# Design review: a minibinder for a large polyvalent protein associated domain-containing protein

The target is a large polyvalent protein associated domain-containing protein from Oscillospiraceae, possibly a single domain of it.

Target sequence: MKFTPEQKEILCSMLEHRRFPVVRFELHREDDPKHWKIERNYIYMTAPADSDELVAARSEALCTLMEQGVIFIDYTIHTWVQGDYDVYYHSKLYENLCHTMLQQANSPQTEYDLPYMRKGYVSFTPVFLRRLPRQQDPYESQHAE

Starting binder: QKSLLSEIFELFREFQDYYELYLDSSSGDSSSRSFDRKYLHRKFRKLLRKLRKLYKKFVKKKK

This is the structural model for those sequences.
């Protein structure tokens, strides 16, 4: 199977860094921490000005690689490397999330009134990681069964 | 000198940190030792009030 450009980018980043930061945008309620939903999942950015189209294509690539058992995303982290999420905090996507939630706080009928950016790390699955050679091409080593 | 928008996003980052800790404290008895849940609740609510006030200023200036 051929990889898309975005899938190749993700796989190359994984080979270089072993894991990299991604986020999920969630909507929450101030008065009930159990009441929340996913607004936008699998967000991977490398620059604050990344276009919505690029981020959407990367989200599809992440989804496809997860469905194939190549990667997983751990959204249950409680510690992270300082600075890993700076690109997300400075992004227009995060700005728009925050503005929308501030605007909705004035509505008496709003269901959600808090933005939340859930931090996560992408990693290779253990099964796929065991198939990698020590260098280079993750596609050709592990998918041919 | 910071812009109003820059101040708003710095406060959202601080809010996010306290709210994360608050969510951890609500996950059950097996959570790691952390701040009092009431303290965390007060902290992020104060930040939200400040954020909402600054946002009203921001909207006024854009008009």
């Amino acid at each position: 199977m051929k990889f898309t450009p975005e899938q190749k980018e993700i796989l190359c980043s994984m080979l270089e860094h072993r894991r990299f930061p991604v986020v999920r945008f969630e909507l929450h309620r101030e008065d009930d921490p159990k009441h929340w939903k996913i607004e936008r999942n699998y967000i991977y950015m490398t620059a604050p000005a990344d276009s919505d189209e690029l981020v959407a294509a990367r989200s599809e690539a992440l989804c496809t690689l997860m469905e194939q058992g190549v990667i997983f995303i751990d959204y249950t982290i409680h510690t992270w490397v300082q600075g890993d999420y700076d690109v997300y905090y400075h992004s227009k996507l995060y700005e728009n999330l925050c503005h929308t939630m501030l605007q909705q706080a004035n509505s008496p009928q709003t269901e959600y009134d808090l933005p939340y950016m859930r931090k996560g790390y992408v990693s290779f699955t253990p099964v796929f990681l065991r198939r990698l050679p020590r260098q280079q091409d993750p596609y050709e080593s592990q998918h041919a069964e | 000198q910071k812009s109003l928008l820059s101040e708003i996003f710095e406060l959202f980052r601080e809010f996010q940190d306290y709210y994360e800790l608050y969510l951890d404290s609500s996950s059950g008895d097996s959570s790691s030792r952390s701040f009092d849940r009431k303290y965390l609740h007060r902290k992020f609510r104060k930040l939200l009030r400040k954020l909402r006030k600054l946002y009203k200023k921001f909207v006024k200036k854009k008009k």

Every structure and effect reported here was computed, not measured.

## Trial 1: Q16F + R52S

Carrying Q16F + R52S, the binder was predicted to bind far more weakly than the reference, which was the starting design. Gln16, on binder helix 1, had lain against target Tyr89, Tyr116 and Met117 and hydrogen-bonded to the Met117 backbone. Arg52, on binder helix 2, had formed a salt bridge with target Glu30. The variant could not be placed reliably. Phenylalanine cannot make that hydrogen bond and serine has no charge, so either edit could have been responsible.

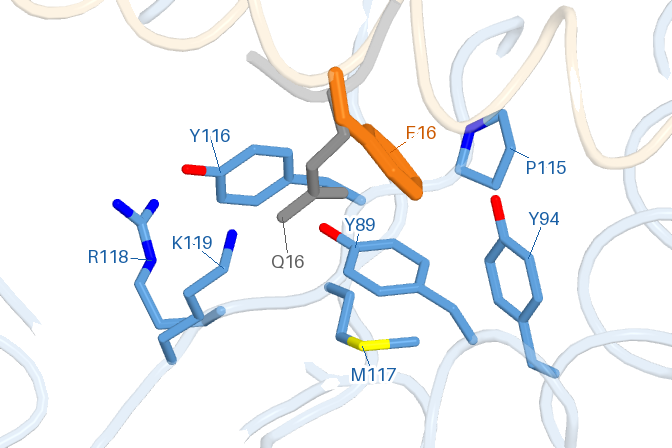
Q16F beside target Tyr89, Tyr116 and Met117, with the old side chain gray, the new one orange and target residues blue. Only one of the repeated predictions is pictured each time, with dashes for its possible hydrogen bonds; some don't hold up in repeat predictions, and the text doesn't count them.

## Trial 2: Q16W + R52F

Q16W + R52F was predicted to render the binder much less potent than the reference. No dependable pose emerged. Large aromatics evidently did not substitute for the binder's amide and positive charge, though the two effects again could not be separated.

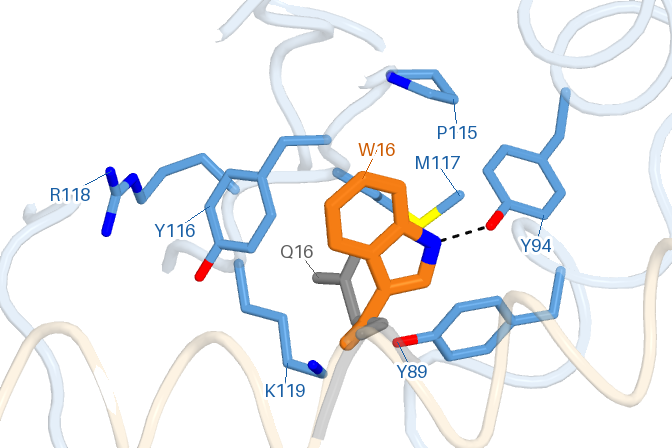
Q16W beside target Tyr89, Tyr116 and Met117.

## Trial 3: L5V

L5V appeared inconsequential for predicted binding, and the reference stood. Leu5, near the start of binder helix 1, only grazed target Glu95, as did the valine. So marginal a contact probably had little to lose from a shorter side chain.

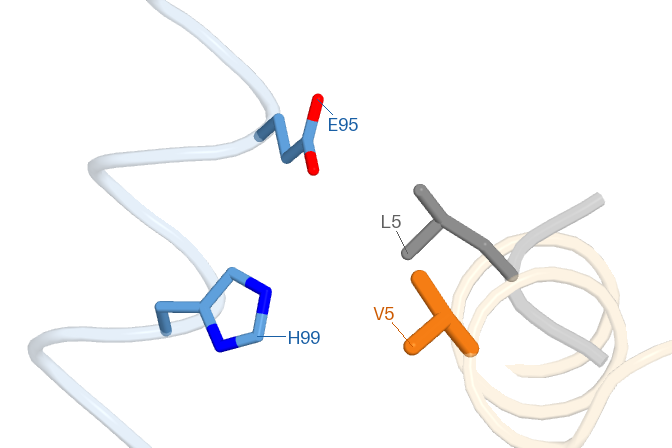
L5V near target Glu95 and His99.

## Trial 4: Y19D + L23I

The Y19D + L23I variant was expected to lose much of the reference's affinity. On binder helix 1, Tyr19 had hydrogen-bonded to target His28 and packed against His28, Leu114 and Tyr116, while Leu23 touched His28, Pro33 and Tyr116. The variant's placement was uncertain. Aspartate put a short, charged group where a ring had covered a largely nonpolar patch, a plausible cause, although isoleucine's different branching may also have mattered.

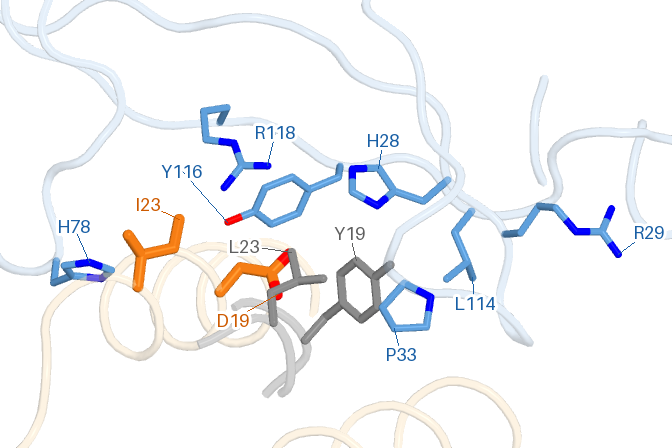
Y19D + L23I laid onto the reference pose, near target His28, Pro33, Leu114 and Tyr116.

## Trial 5: F12L

Carrying F12L, the binder was modelled as far weaker than the reference. Phe12, on binder helix 1, had reached target Tyr94, Cys98, Leu102 and Pro115. Leucine kept the first two and lost the others. This single edit suggested that hydrophobicity alone was insufficient: the site seemed to need a ring broad enough to span from the target's helix to its strand.

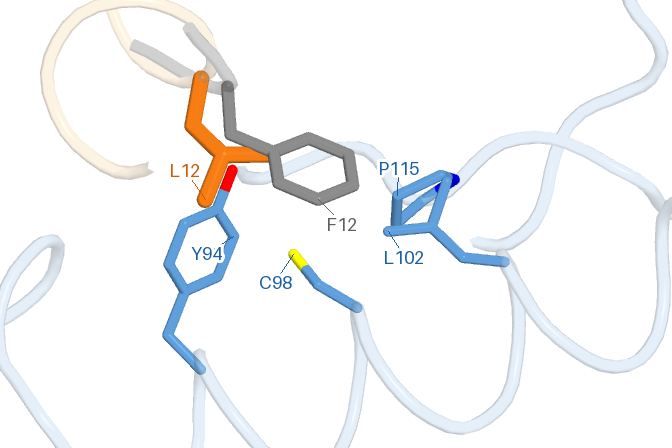
F12L among target Tyr94, Cys98, Leu102 and Pro115.

## Trial 6: F44W

F44W was predicted to make the binder more potent than the reference, and the variant took its place. Phe44, on binder helix 2, had only brushed target Glu30. Tryptophan settled against both Glu30 and Leu114, its larger ring probably closing a gap that phenylalanine had left open.

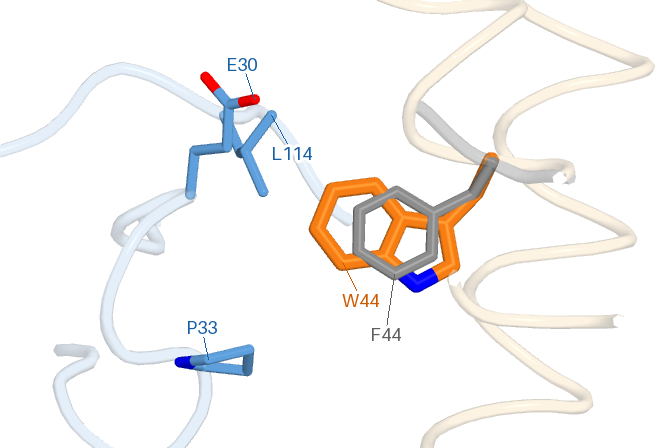
F44W beside target Glu30, Pro33 and Leu114.

## Trial 7: L23F + R49D

L23F + R49D appeared highly detrimental to predicted binding compared with the new reference. Binder Leu23 had rested on target Tyr116, whereas Arg49, on binder helix 2, had no persistent partner on the target. No credible pose was found. Phenylalanine may have crowded the site, or the charge reversal may have been unfavorable near target Glu30 and Asp113.

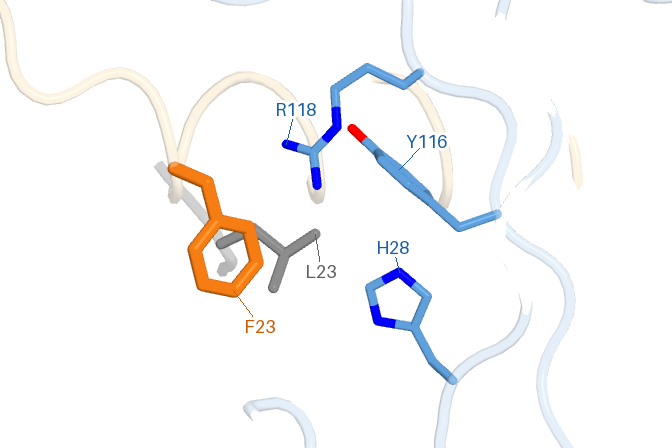
L23F laid onto the reference pose, near target His28, Tyr116 and Arg118.

## Trial 8: Y22F + D24H

The Y22F + D24H variant was expected to gain affinity and became the reference, retaining F44W. Both edits lay on binder helix 1. Phe22 packed against target Pro33 as tyrosine had, so the hydroxyl seemed dispensable. Asp24 had hydrogen-bonded to target His78, whereas histidine lay against both His78 and Trp80. Elsewhere, binder Asp17 gained a hydrogen bond to target Tyr89, and binder Glu20 gained packing against target Lys119. A ring plausibly suited the aromatic loop residues, but neither edit was tested alone.

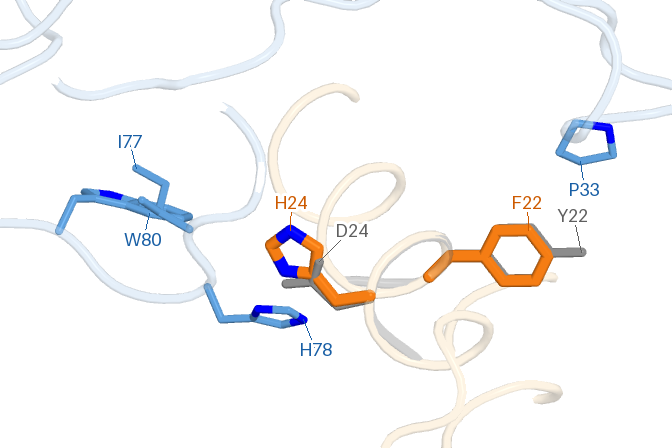
Y22F + D24H near target Pro33, His78 and Trp80.

## Trial 9: D17G + S25V

Carrying D17G + S25V, the binder was predicted to bind about as well as the reference, which was kept. Glycine removed the hydrogen bond from binder Asp17 to target Tyr89, and binder His24 lost touch with target Trp80. Position 25, also on helix 1, made no lasting contact as either residue. Neither lost interaction seemed essential, unless valine compensated indirectly.

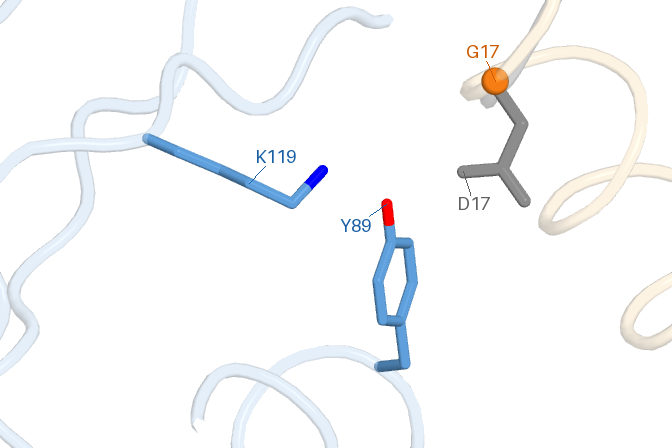
D17G near target Tyr89 and Lys119.

## Trial 10: Y19F + F22V

Y19F + F22V was computed to leave the binder far less potent than the reference. Binder Tyr19 had packed against target His28, Pro33, Leu114 and Tyr116, and binder Phe22 against Pro33. The variant had no trustworthy pose. Phenylalanine kept the ring at 19 but lacked the hydroxyl for bonding to His28, while valine offered Pro33 less surface. Either loss might explain the result.

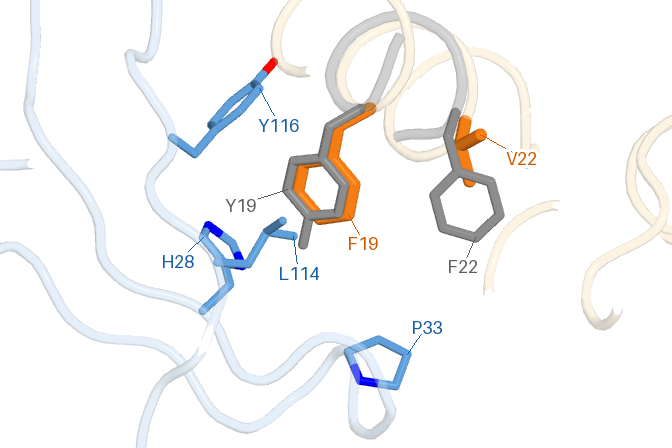
Y19F + F22V near target His28, Pro33, Leu114 and Tyr116.

## Trial 11: L51R + R52K

L51R + R52K appeared severely detrimental to modelled binding relative to the reference. On binder helix 2, Leu51 had only skimmed target Leu102. Binder Arg52 had formed salt bridges with target Glu30 and Asp113, hydrogen-bonded to the Asp113 backbone and touched Ala105. The variant's position was unresolved. Lysine kept the charge but lacked arginine's broad head, which can engage several partners at once. Arginine at 51, however, also put a charge beside a nonpolar residue.

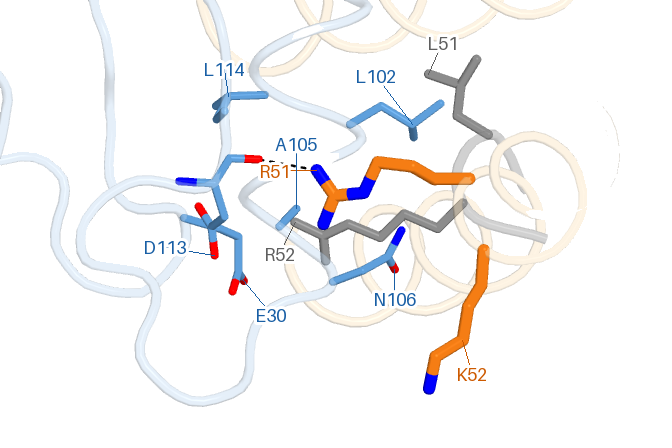
L51R + R52K near target Glu30, Leu102, Ala105 and Asp113.

## Trial 12: F9H + E20V

The F9H + E20V variant was expected to fall far below the reference in affinity. On binder helix 1, Phe9 had packed against target Glu95 and Cys98. Binder Glu20 had lain against target Trp80, Tyr116 and Lys119, with a hydrogen bond to Tyr116 and a salt bridge to Lys119. No convincing pose remained. Valine could supply neither polar interaction, and histidine made position 9 smaller and more polar, so both were plausible causes.

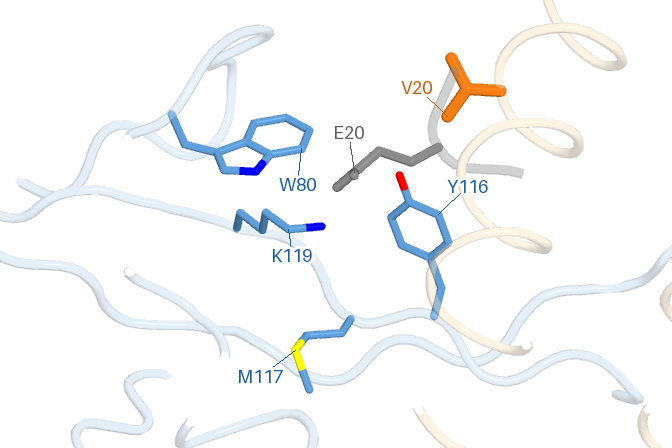
E20V near target Trp80, Tyr116 and Lys119.

## Trial 13: S6Q + L40S

Carrying S6Q + L40S, the binder was predicted to be stronger than the reference and replaced it. Neither position 6, on binder helix 1, nor position 40, on helix 2, held a contact with the target before or after. Binder Arg13 gained a salt bridge with target Glu95, binder Asp17 gained packing on target Tyr89, and binder Arg52 lost its hydrogen bond to the target's Asp113 backbone. The effect was presumably indirect, and the contacts did not show how it arose.

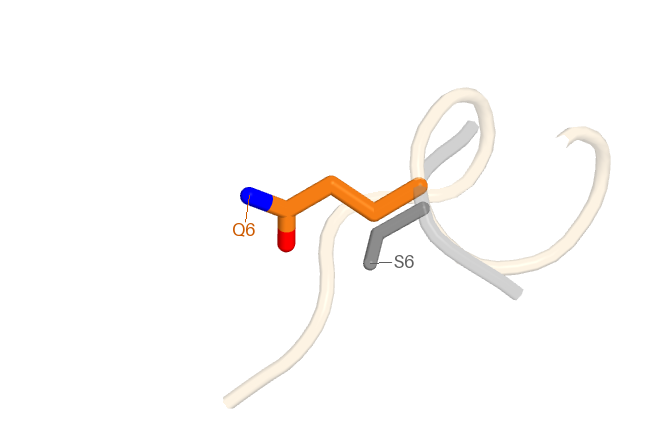
S6Q, with no target residue close enough to draw.

## Trial 14: Y19L + L23M

Y19L + L23M was predicted to render the binder much less potent than the new reference, and the complex could not be modelled with confidence. Leucine removed binder Tyr19's ring and its hydrogen bond to target His28, while methionine put a more flexible chain where binder Leu23 had met target Tyr116. Every replacement of Tyr19 had lacked its phenol group, suggesting that it mattered, though each came with a second edit.

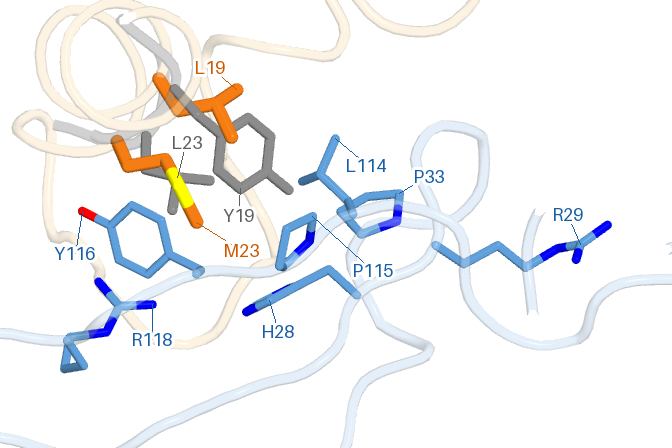
Y19L + L23M near target His28, Leu114 and Tyr116.

## Trial 15: D17N + L23F

D17N + L23F appeared strongly detrimental to predicted binding against the reference. Binder Asp17 had packed against and hydrogen-bonded to target Tyr89, and binder Leu23 had touched target Tyr116. The variant found no reliable pose. Since position 17 had tolerated glycine, and L23F also featured in trial 7, phenylalanine at 23 was the likelier cause, perhaps through a poor fit.

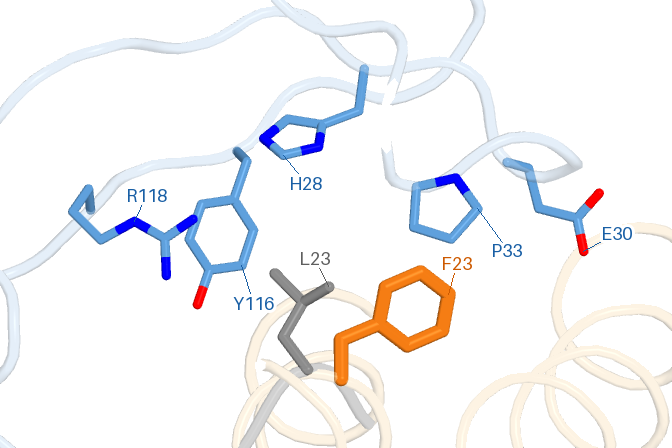
L23F near target His28, Pro33 and Tyr116.

## Trial 16: S26V

The S26V variant was expected to lose affinity relative to the reference. Position 26, on binder helix 1, had no steady hold on the target as either residue. Yet binder Arg13 gave up its contacts with the target's Tyr89 backbone, His90 and Glu95, and paired with target Asp86 instead. Valine may have disturbed the helix, but the contacts did not explain so distant a change.

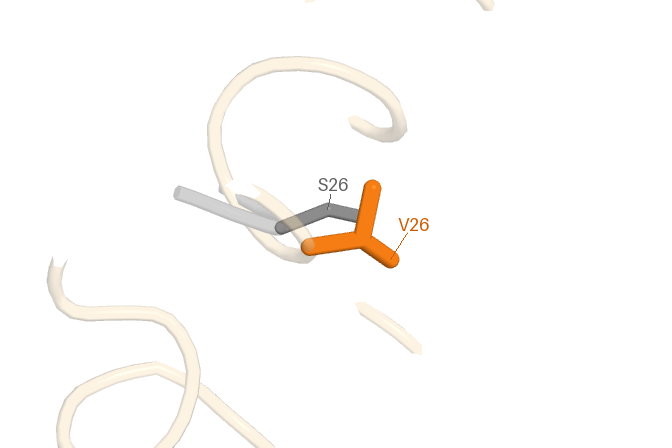
S26V, with no target residue close enough to draw.

## The resulting design

The best design came from trial 13 and carried S6Q + Y22F + D24H + L40S + F44W. Its predicted binding was far stronger than the starting design's, and its interface was modelled with confidence.

Final binder: QKSLLQEIFELFREFQDYYELFLHSSSGDSSSRSFDRKYSHRKWRKLLRKLRKLYKKFVKKKK

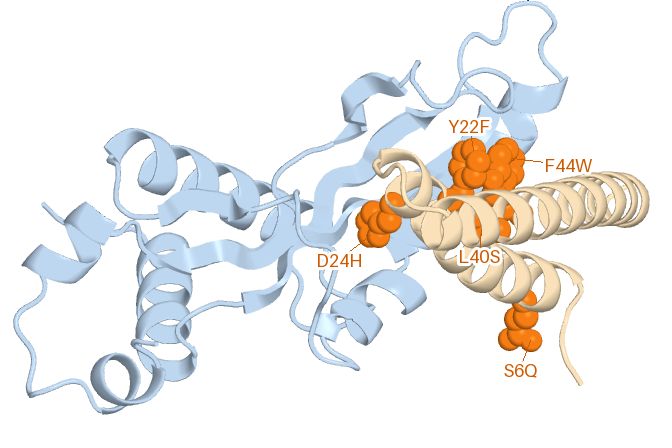
The final complex, with the target pale blue, the binder pale orange and side chains differing from the start as orange spheres.

## What the target wants

The predictions favored large aromatics at two binder positions tested singly: phenylalanine at 12, reaching target Cys98, Leu102 and Pro115, and tryptophan at 44, covering target Glu30 and Leu114. They also favored Phe22 and His24 together, facing the target loops around Pro33 and His78.

Paired edits gave less direct support for keeping the binder's polar anchors: the Gln16 amide for the target's Met117 backbone, the Tyr19 phenol for His28, the Glu20 carboxylate for Tyr116 and Lys119, and the Arg52 guanidinium for Glu30 and Asp113. Similar evidence supported leucine at 23 and, more tentatively, phenylalanine at 9. Binder Arg13, Phe15, Arg45, Leu48 and Tyr55 also lined the interface but were never varied.

Binder positions 5, 17 and 25 looked tolerant, while the gain with Gln6 and Ser40 suggested that positions away from the interface also counted. The predictions argued against shrinking Phe12, replacing the polar anchors, swapping Leu23 even for another hydrophobic residue, and placing valine at 26.